Editing a nanobody against an EFTu/EF1A C-terminal domain protein

The target was a bacterial translation elongation factor EFTu/EF1A C-terminal domain-containing protein.

Target sequence: MSHFHRPPDVEALVEFLPTSEGGKERSVRSGYRPNHLVAQNLLTSGHHEYLDKESVAPGESAKAQIWFLSPEQYPGCMWEGRVVRVQEGSRLVGHATITKVLNALLEKI

Starting nanobody, numbered sequentially rather than by an antibody scheme: QVKLQESGGGLVQPGGSLRLSCASSVPTSSIFNLGWYRQAPGKQRELVAGILRKGETFYADSVKGRFTISRDDAKNTVFLQMNSLTTEDTAVYYCNANLIIRGPVYEYWGQGTQVTVSS

In silico complex, binder last:
């Protein structure tokens, strides 16, 4: 069931750090809403829906659709292949490699 | 400093194949994300294919099923096998590497190799 009335902003391959490397201690499910470093000194929350897994453990990766909180505030910051830090507060928990930019506002020209 | 050098470009007829190589000056096993991008005249550079250190791959929709990215960490090389080429594939192809060291993501580019698909 769709969580949102609008299309996702991006698709990404999200890779979580293993717990032994400082990552999360527990698995996540769709609905997980970490912060993303989308521009210099700009962290914004984004909602993850995982396309290929029900649960994603530390050290695993999954394909995700991501809806960012306020994409209009950081236009032009996304491109295919971009690697974005995924954080809980200041804690790095993983990386998202952007595979599709679906919201044209975010597309780097 | 990471240096990337592409090779394997050239002139090929439609329907043909080429294999691009990208040699890295540092161990590719230490590089998080290796990829190929291309830029046709008058267009923006676009992703073609990427491969993560753990071997997961991703492709632009326009090349999916025709191109295959692979890596050989023993040779510090990433490859792009390009099959069923069309004139729309004509571009300069660039190797790209992203290095992640628990901080900033550092991005490195090769100088490019020309691929021309023409009758």
């Amino acid at each position: 069931m769709s969580h949102f009335h609008r299309p996702p902003d991006v698709e990404a391959l999200v890779e979580f750090l293993p717990t032994s490397e400082g990552g999360k201690e527990r698995s996540v499910r769709s609905g997980y809403r970490p912060n993303h470093l989308v521009a210099q000194n700009l962290l914004t929350s984004g909602h993850h829906e995982y396309l290929d897994k029900e649960s994603v453990a530390p050290g695993e990766s999954a394909k995700a659709q991501i809806w960012f909180l306020s994409p209009e505030q950081y236009p032009g910051c996304m491109w295919e292949g971009r690697v974005v830090r995924v954080q809980e507060g200041s804690r790095l928990v993983g990386h998202a490699t952007i595979t599709k930019v679906l919201n044209a506002l975010l597309e780097k020209i | 400093q990471v240096k990337l050098q592409e090779s394997g470009g050239g002139l090929v007829q439609p329907g043909g194949s080429l294999r691009l190589s990208c040699a890295s000056s540092v161990p590719t096993s230490s590089i998080f994300n290796l990829g190929w991008y291309r830029q046709a005249p008058g267009k923006q550079r676009e992703l073609v294919a990427g491969i993560l250190r753990k071997g997961e791959t991703f492709y632009a929709d326009s090349v999916k099923g025709r191109f295959t990215i692979s890596r050989d960490d023993a040779k510090n090389t990433v490859f792009l096998q390009m099959n069923s080429l069309t004139t729309e594939d004509t571009a300069v192809y660039y190797c790209n590497a992203n290095l992640i060291i628990r901080g900033p993501v550092y991005e490195y580019w090769g100088q490019g190799t020309q691929v021309t698909v023409s009758s």

All structures and binding effects described here were predicted by computation, and none was measured.

The first variant carried G103->F in the binder's CDR3, and the prediction was weaker binding. The glycine backbone had hydrogen-bonded to target R85. With phenylalanine the binder could not be placed reliably, so the cause was uncertain, though the loop may have needed glycine's small size or flexibility.

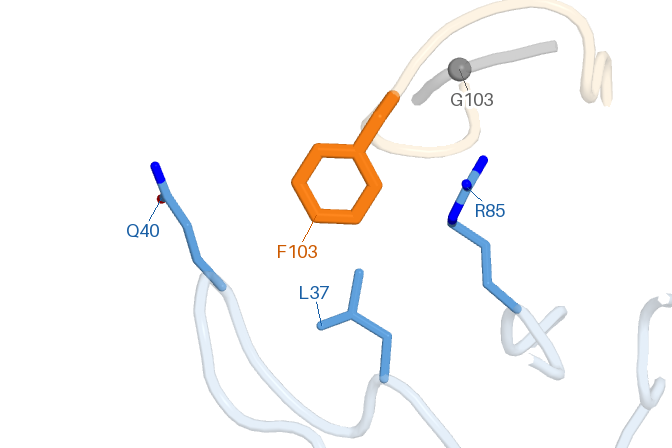
G103->F near target L37, Q40 and R85, with the old side chain in gray, the new one in orange and target residues in blue. Throughout, dashed lines are the polar contacts of just the one model drawn; only those that persist from model to model count as bonds in the text.

Modeling suggested that, upon I100->F in CDR3, the binder lost affinity for the target. Isoleucine had rested against target H95. The larger ring may have fitted poorly there, but no dependable structure emerged to show it.

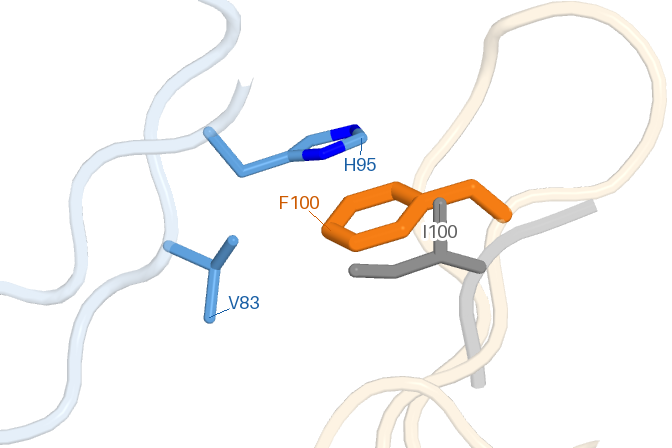
I100->F beside target V83 and H95.

Introducing S29->F in CDR1 together with E56->I in CDR2 decreased the predicted affinity. Binder S29 had made no lasting contact, whereas E56 had formed a hydrogen bond to target S61 that an isoleucine side chain could not supply. The new complex was uncertain, and neither edit could be blamed alone.

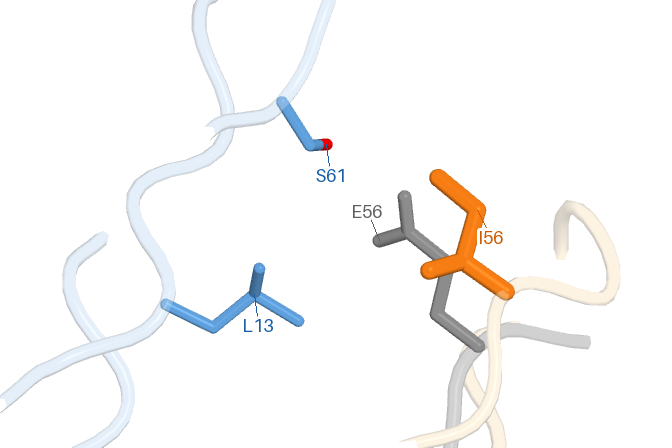
E56->I beside target L13 and S61.

When N98->Q was introduced into CDR3 of the starting design, the model showed much tighter binding. Asparagine had simply lain against target V83. Glutamine, one methylene longer, kept that contact and hydrogen-bonded to the backbone of target G81 and V83, so the extra reach probably let its amide pair with the strand. Binder N33 also gained a bond to the target G81 backbone, and binder L52 and F58 settled against target T97 and G81 respectively, although binder D61 lost its salt bridge to target K100. This variant became the best design so far.

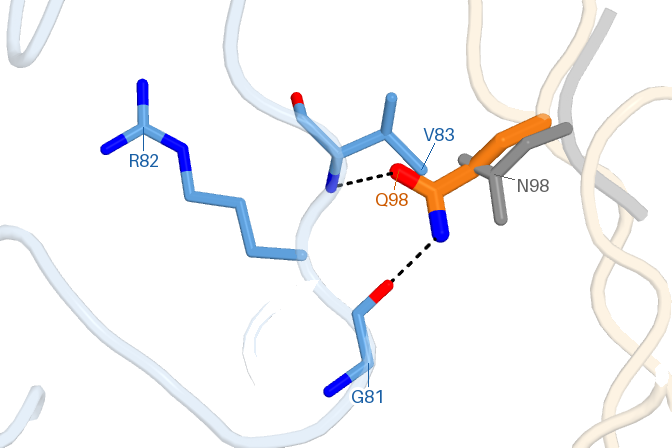
N98->Q beside target G81, R82 and V83.

Applied to this binder, K54->R in CDR2 was predicted to be roughly neutral. Arginine preserved lysine's packing and salt bridge with target E15 and its bond to the target G59 backbone. It added packing on G59 and a bond to the target F16 backbone without clear benefit, suggesting that either positive side chain sufficed. Lysine was kept.

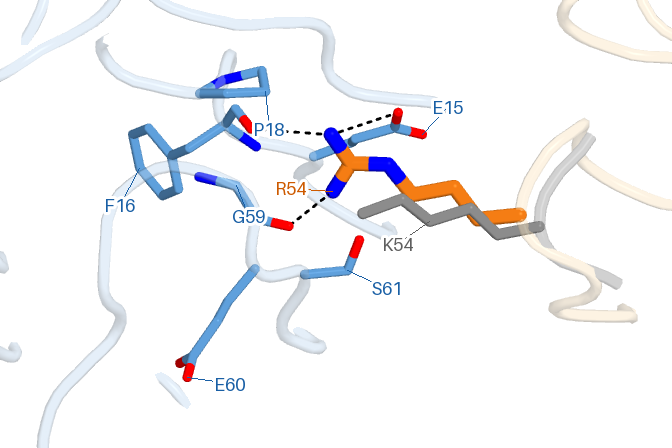
K54->R among target E15, F16, P18, G59, E60 and S61.

Adding F32->Y in CDR1 and I100->T in CDR3 was expected to make binding tighter. Tyrosine retained the ring's contacts with target E15, V83 and H95 and added a hydrogen bond to E15, while the smaller, more polar threonine still touched H95. The new bond was a plausible source of the gain, but the two edits were not tested separately. Both were carried forward.

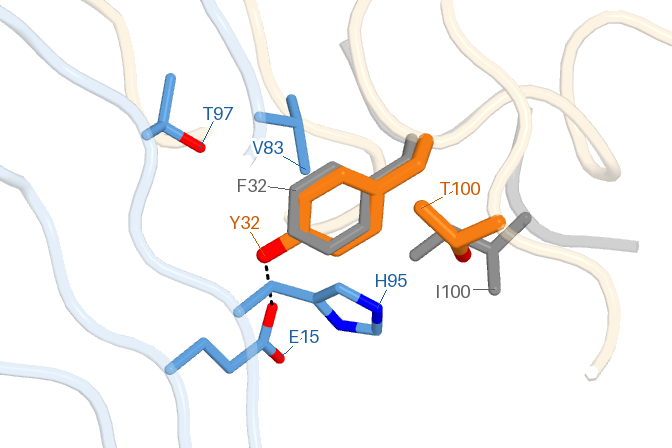
F32->Y and I100->T with target E15, V83, H95 and T97.

For the reversal Q98->N in CDR3, the computed call was far worse binding. The shorter amide still touched target V83 but lost the bonds to the G81 and V83 backbone. Binder N33 let go of target G81 and V83, and framework Y37 lost its bond to the target E80 backbone. New contacts, including a salt bridge from binder R53 to target E21, did not compensate. Glutamine stayed, apparently supporting its neighbors' contacts as well as making its own.

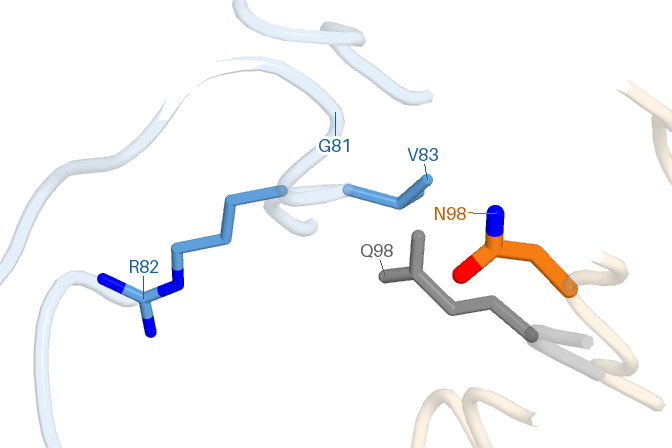
Q98->N beside target G81, R82 and V83.

Modeling suggested that, upon R102->D in CDR3, the binder retained about the same affinity. Arginine had only grazed target R85, and aspartate, despite its complementary charge, found no stable partner. This side chain seemed to contribute little, and the edit was not kept.

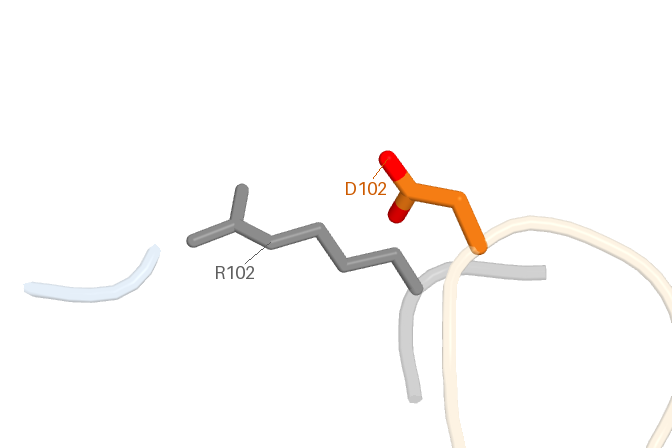
R102->D, with no target residue near enough to be drawn.

Introducing N33->L into CDR1 decreased the binder's predicted affinity. Asparagine had bonded to the target G81 backbone and touched V83. Leucine lay against both without the bond, and binder L52 lost contact with target T97. A bulkier, nonpolar group may have been awkward beside the polar backbone.

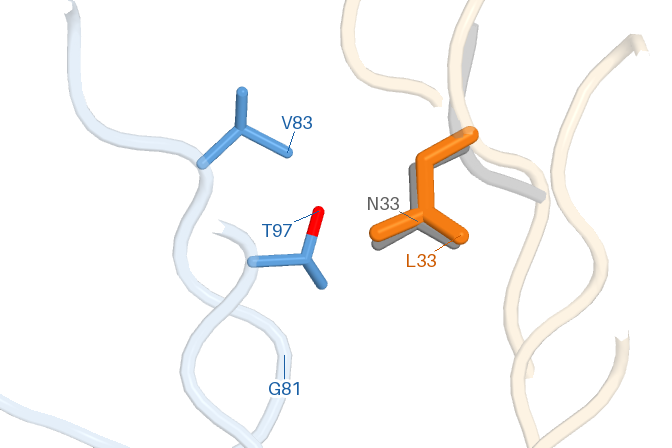
N33->L beside target G81, V83 and T97.

When Y32->D was introduced into CDR1, the model showed much looser binding. Tyrosine had covered target E15, V83 and H95 and hydrogen-bonded to E15. No trustworthy arrangement was found for the variant, but removing the ring and bringing a negative charge near E15 were both likely costs.

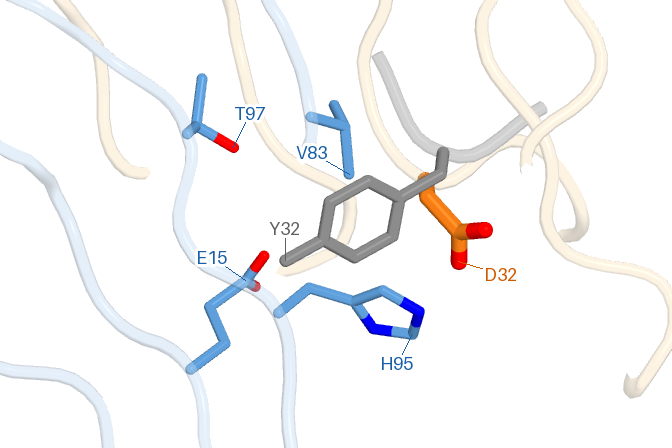
Y32->D with target E15, V83, H95 and T97.

Applied together to the best design so far, Y32->V and N33->H in CDR1 were predicted to be detrimental. Valine reached target V83 and H95 but not E15, while histidine touched target G81, V83 and T97 without asparagine's bond to the backbone. Binder L52 gained contact with target E15, but binder K54 lost its packing and salt bridge there, and binder T100 parted from target H95. The loss could not be assigned to either edit alone.

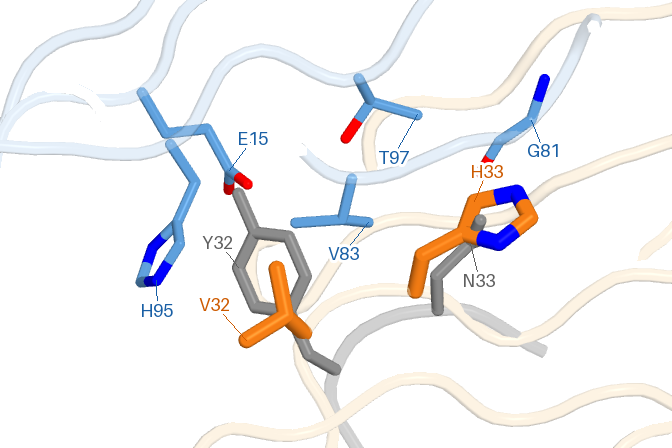
Y32->V and N33->H with target E15, G81, V83, H95 and T97.

Adding N33->S to CDR1 was expected to make little difference to binding. Serine gave up the bond to the target G81 backbone and only brushed V83. That bond therefore seemed dispensable, and leucine's earlier penalty more likely reflected its bulk or nonpolar character. Asparagine was retained.

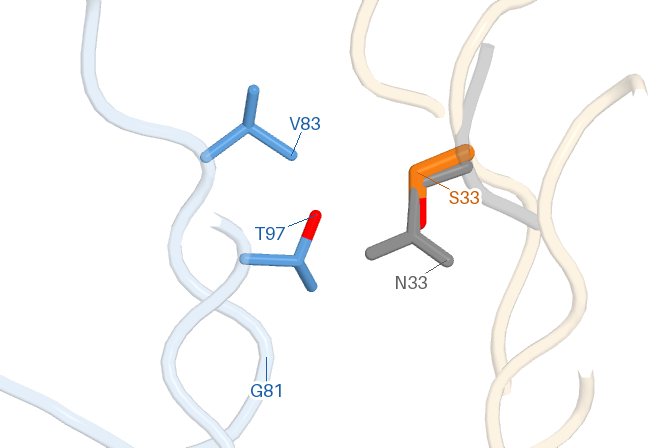
N33->S beside target G81, V83 and T97.

For P104->D in CDR3, the computed call was better binding. Proline had made no consistent contact, whereas aspartate formed a salt bridge with target R85, and the backbone of binder G103 gained a hydrogen bond to target H95. Charge pairing probably helped, and removing proline may also have let the loop adjust. Placement seemed to matter, since aspartate at binder position 102 had brought no gain. This variant became the best design so far.

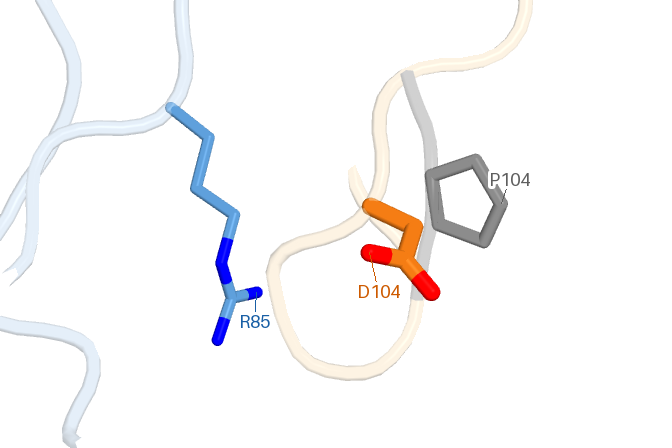
P104->D beside target R85.

Modeling suggested that, upon Y32->S in CDR1, the binder lost a great deal of affinity. Serine held none of tyrosine's contacts with target E15, V83 and H95. Binder K54 also lost its packing and salt bridge with E15, and binder Y37 its bond to the target E80 backbone. Because serine is uncharged, this pointed to a need for the large side chain itself, beyond any repulsion that aspartate had caused.

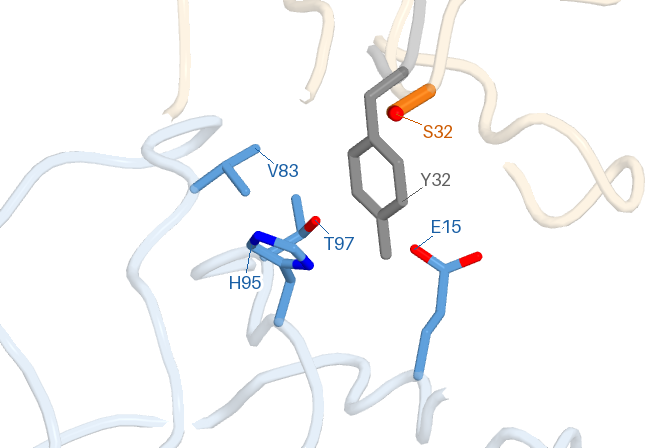
Y32->S with target E15, V83, H95 and T97.

Introducing V105->F into CDR3 sharply decreased the predicted affinity. Valine had made a compact hydrophobic contact with target V83. Phenylalanine may have been too large for that space, although the modeled complex was too uncertain to confirm crowding.

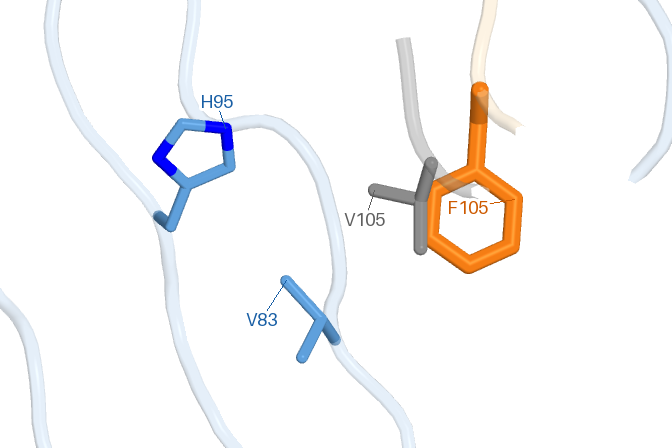
V105->F beside target V83 and H95.

When G103->L was introduced into CDR3, the model showed looser binding. The glycine backbone had bonded to target R85 and H95, whereas leucine only skimmed target L37 and R85, and binder D104 lost its salt bridge to R85. As with phenylalanine earlier, a large side chain probably disturbed a loop shape that glycine allowed. Glycine was kept.

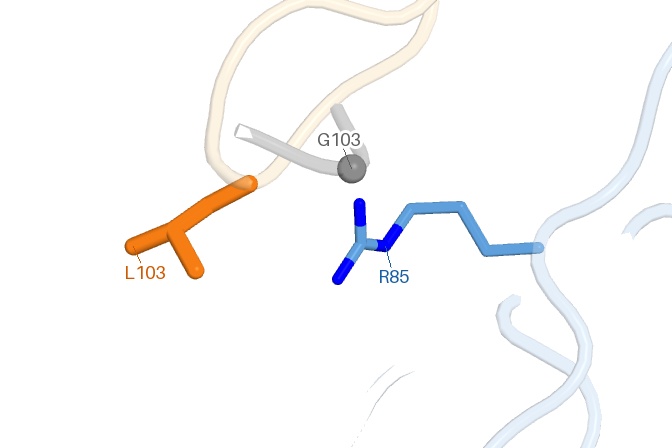
G103->L near target R85, with the old binder superimposed on the new pose.

The best design overall combined F32->Y, N98->Q, I100->T and P104->D. It was predicted to bind far better than the starting nanobody, and its interface was modeled with confidence.

Final sequence: QVKLQESGGGLVQPGGSLRLSCASSVPTSSIYNLGWYRQAPGKQRELVAGILRKGETFYADSVKGRFTISRDDAKNTVFLQMNSLTTEDTAVYYCNAQLTIRGDVYEYWGQGTQVTVSS

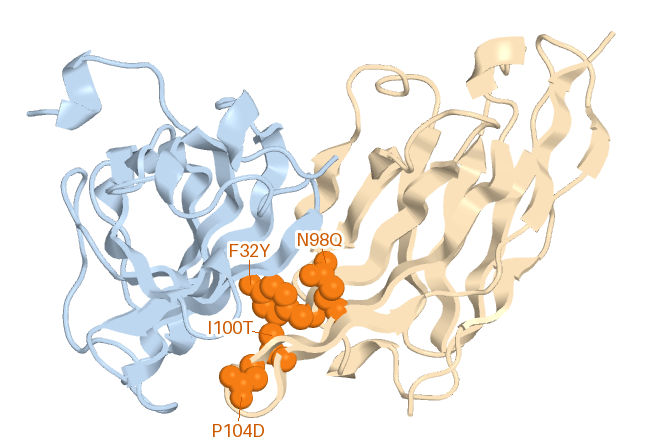
The whole final complex, with the target in pale blue, the binder in pale orange and side chains that differ from the start as orange spheres.

The predictions favored a binder that met the target's strands with well-placed polar groups and close packing. The clearest preferences were glutamine at binder position 98, long enough to bond to the backbone of target G81 and V83, and an aromatic ring at binder position 32 across target E15, V83 and H95, best seen as tyrosine paired with threonine at binder position 100. Around target R85, they favored glycine at binder position 103 and aspartate at 104. Either lysine or arginine at binder position 54 suited target E15. Binder Y37, L47, L52 and F58 lined the target's E80, G81, T97 and T99 surface, but their preferences went untested.

The predictions argued against small replacements for the ring at binder position 32, a shorter amide at 98, and leucine at 33, where asparagine or serine served. They also disfavored phenylalanine at binder positions 100, 103 and 105 and leucine at 103, so added hydrophobic bulk in this part of CDR3 was best avoided.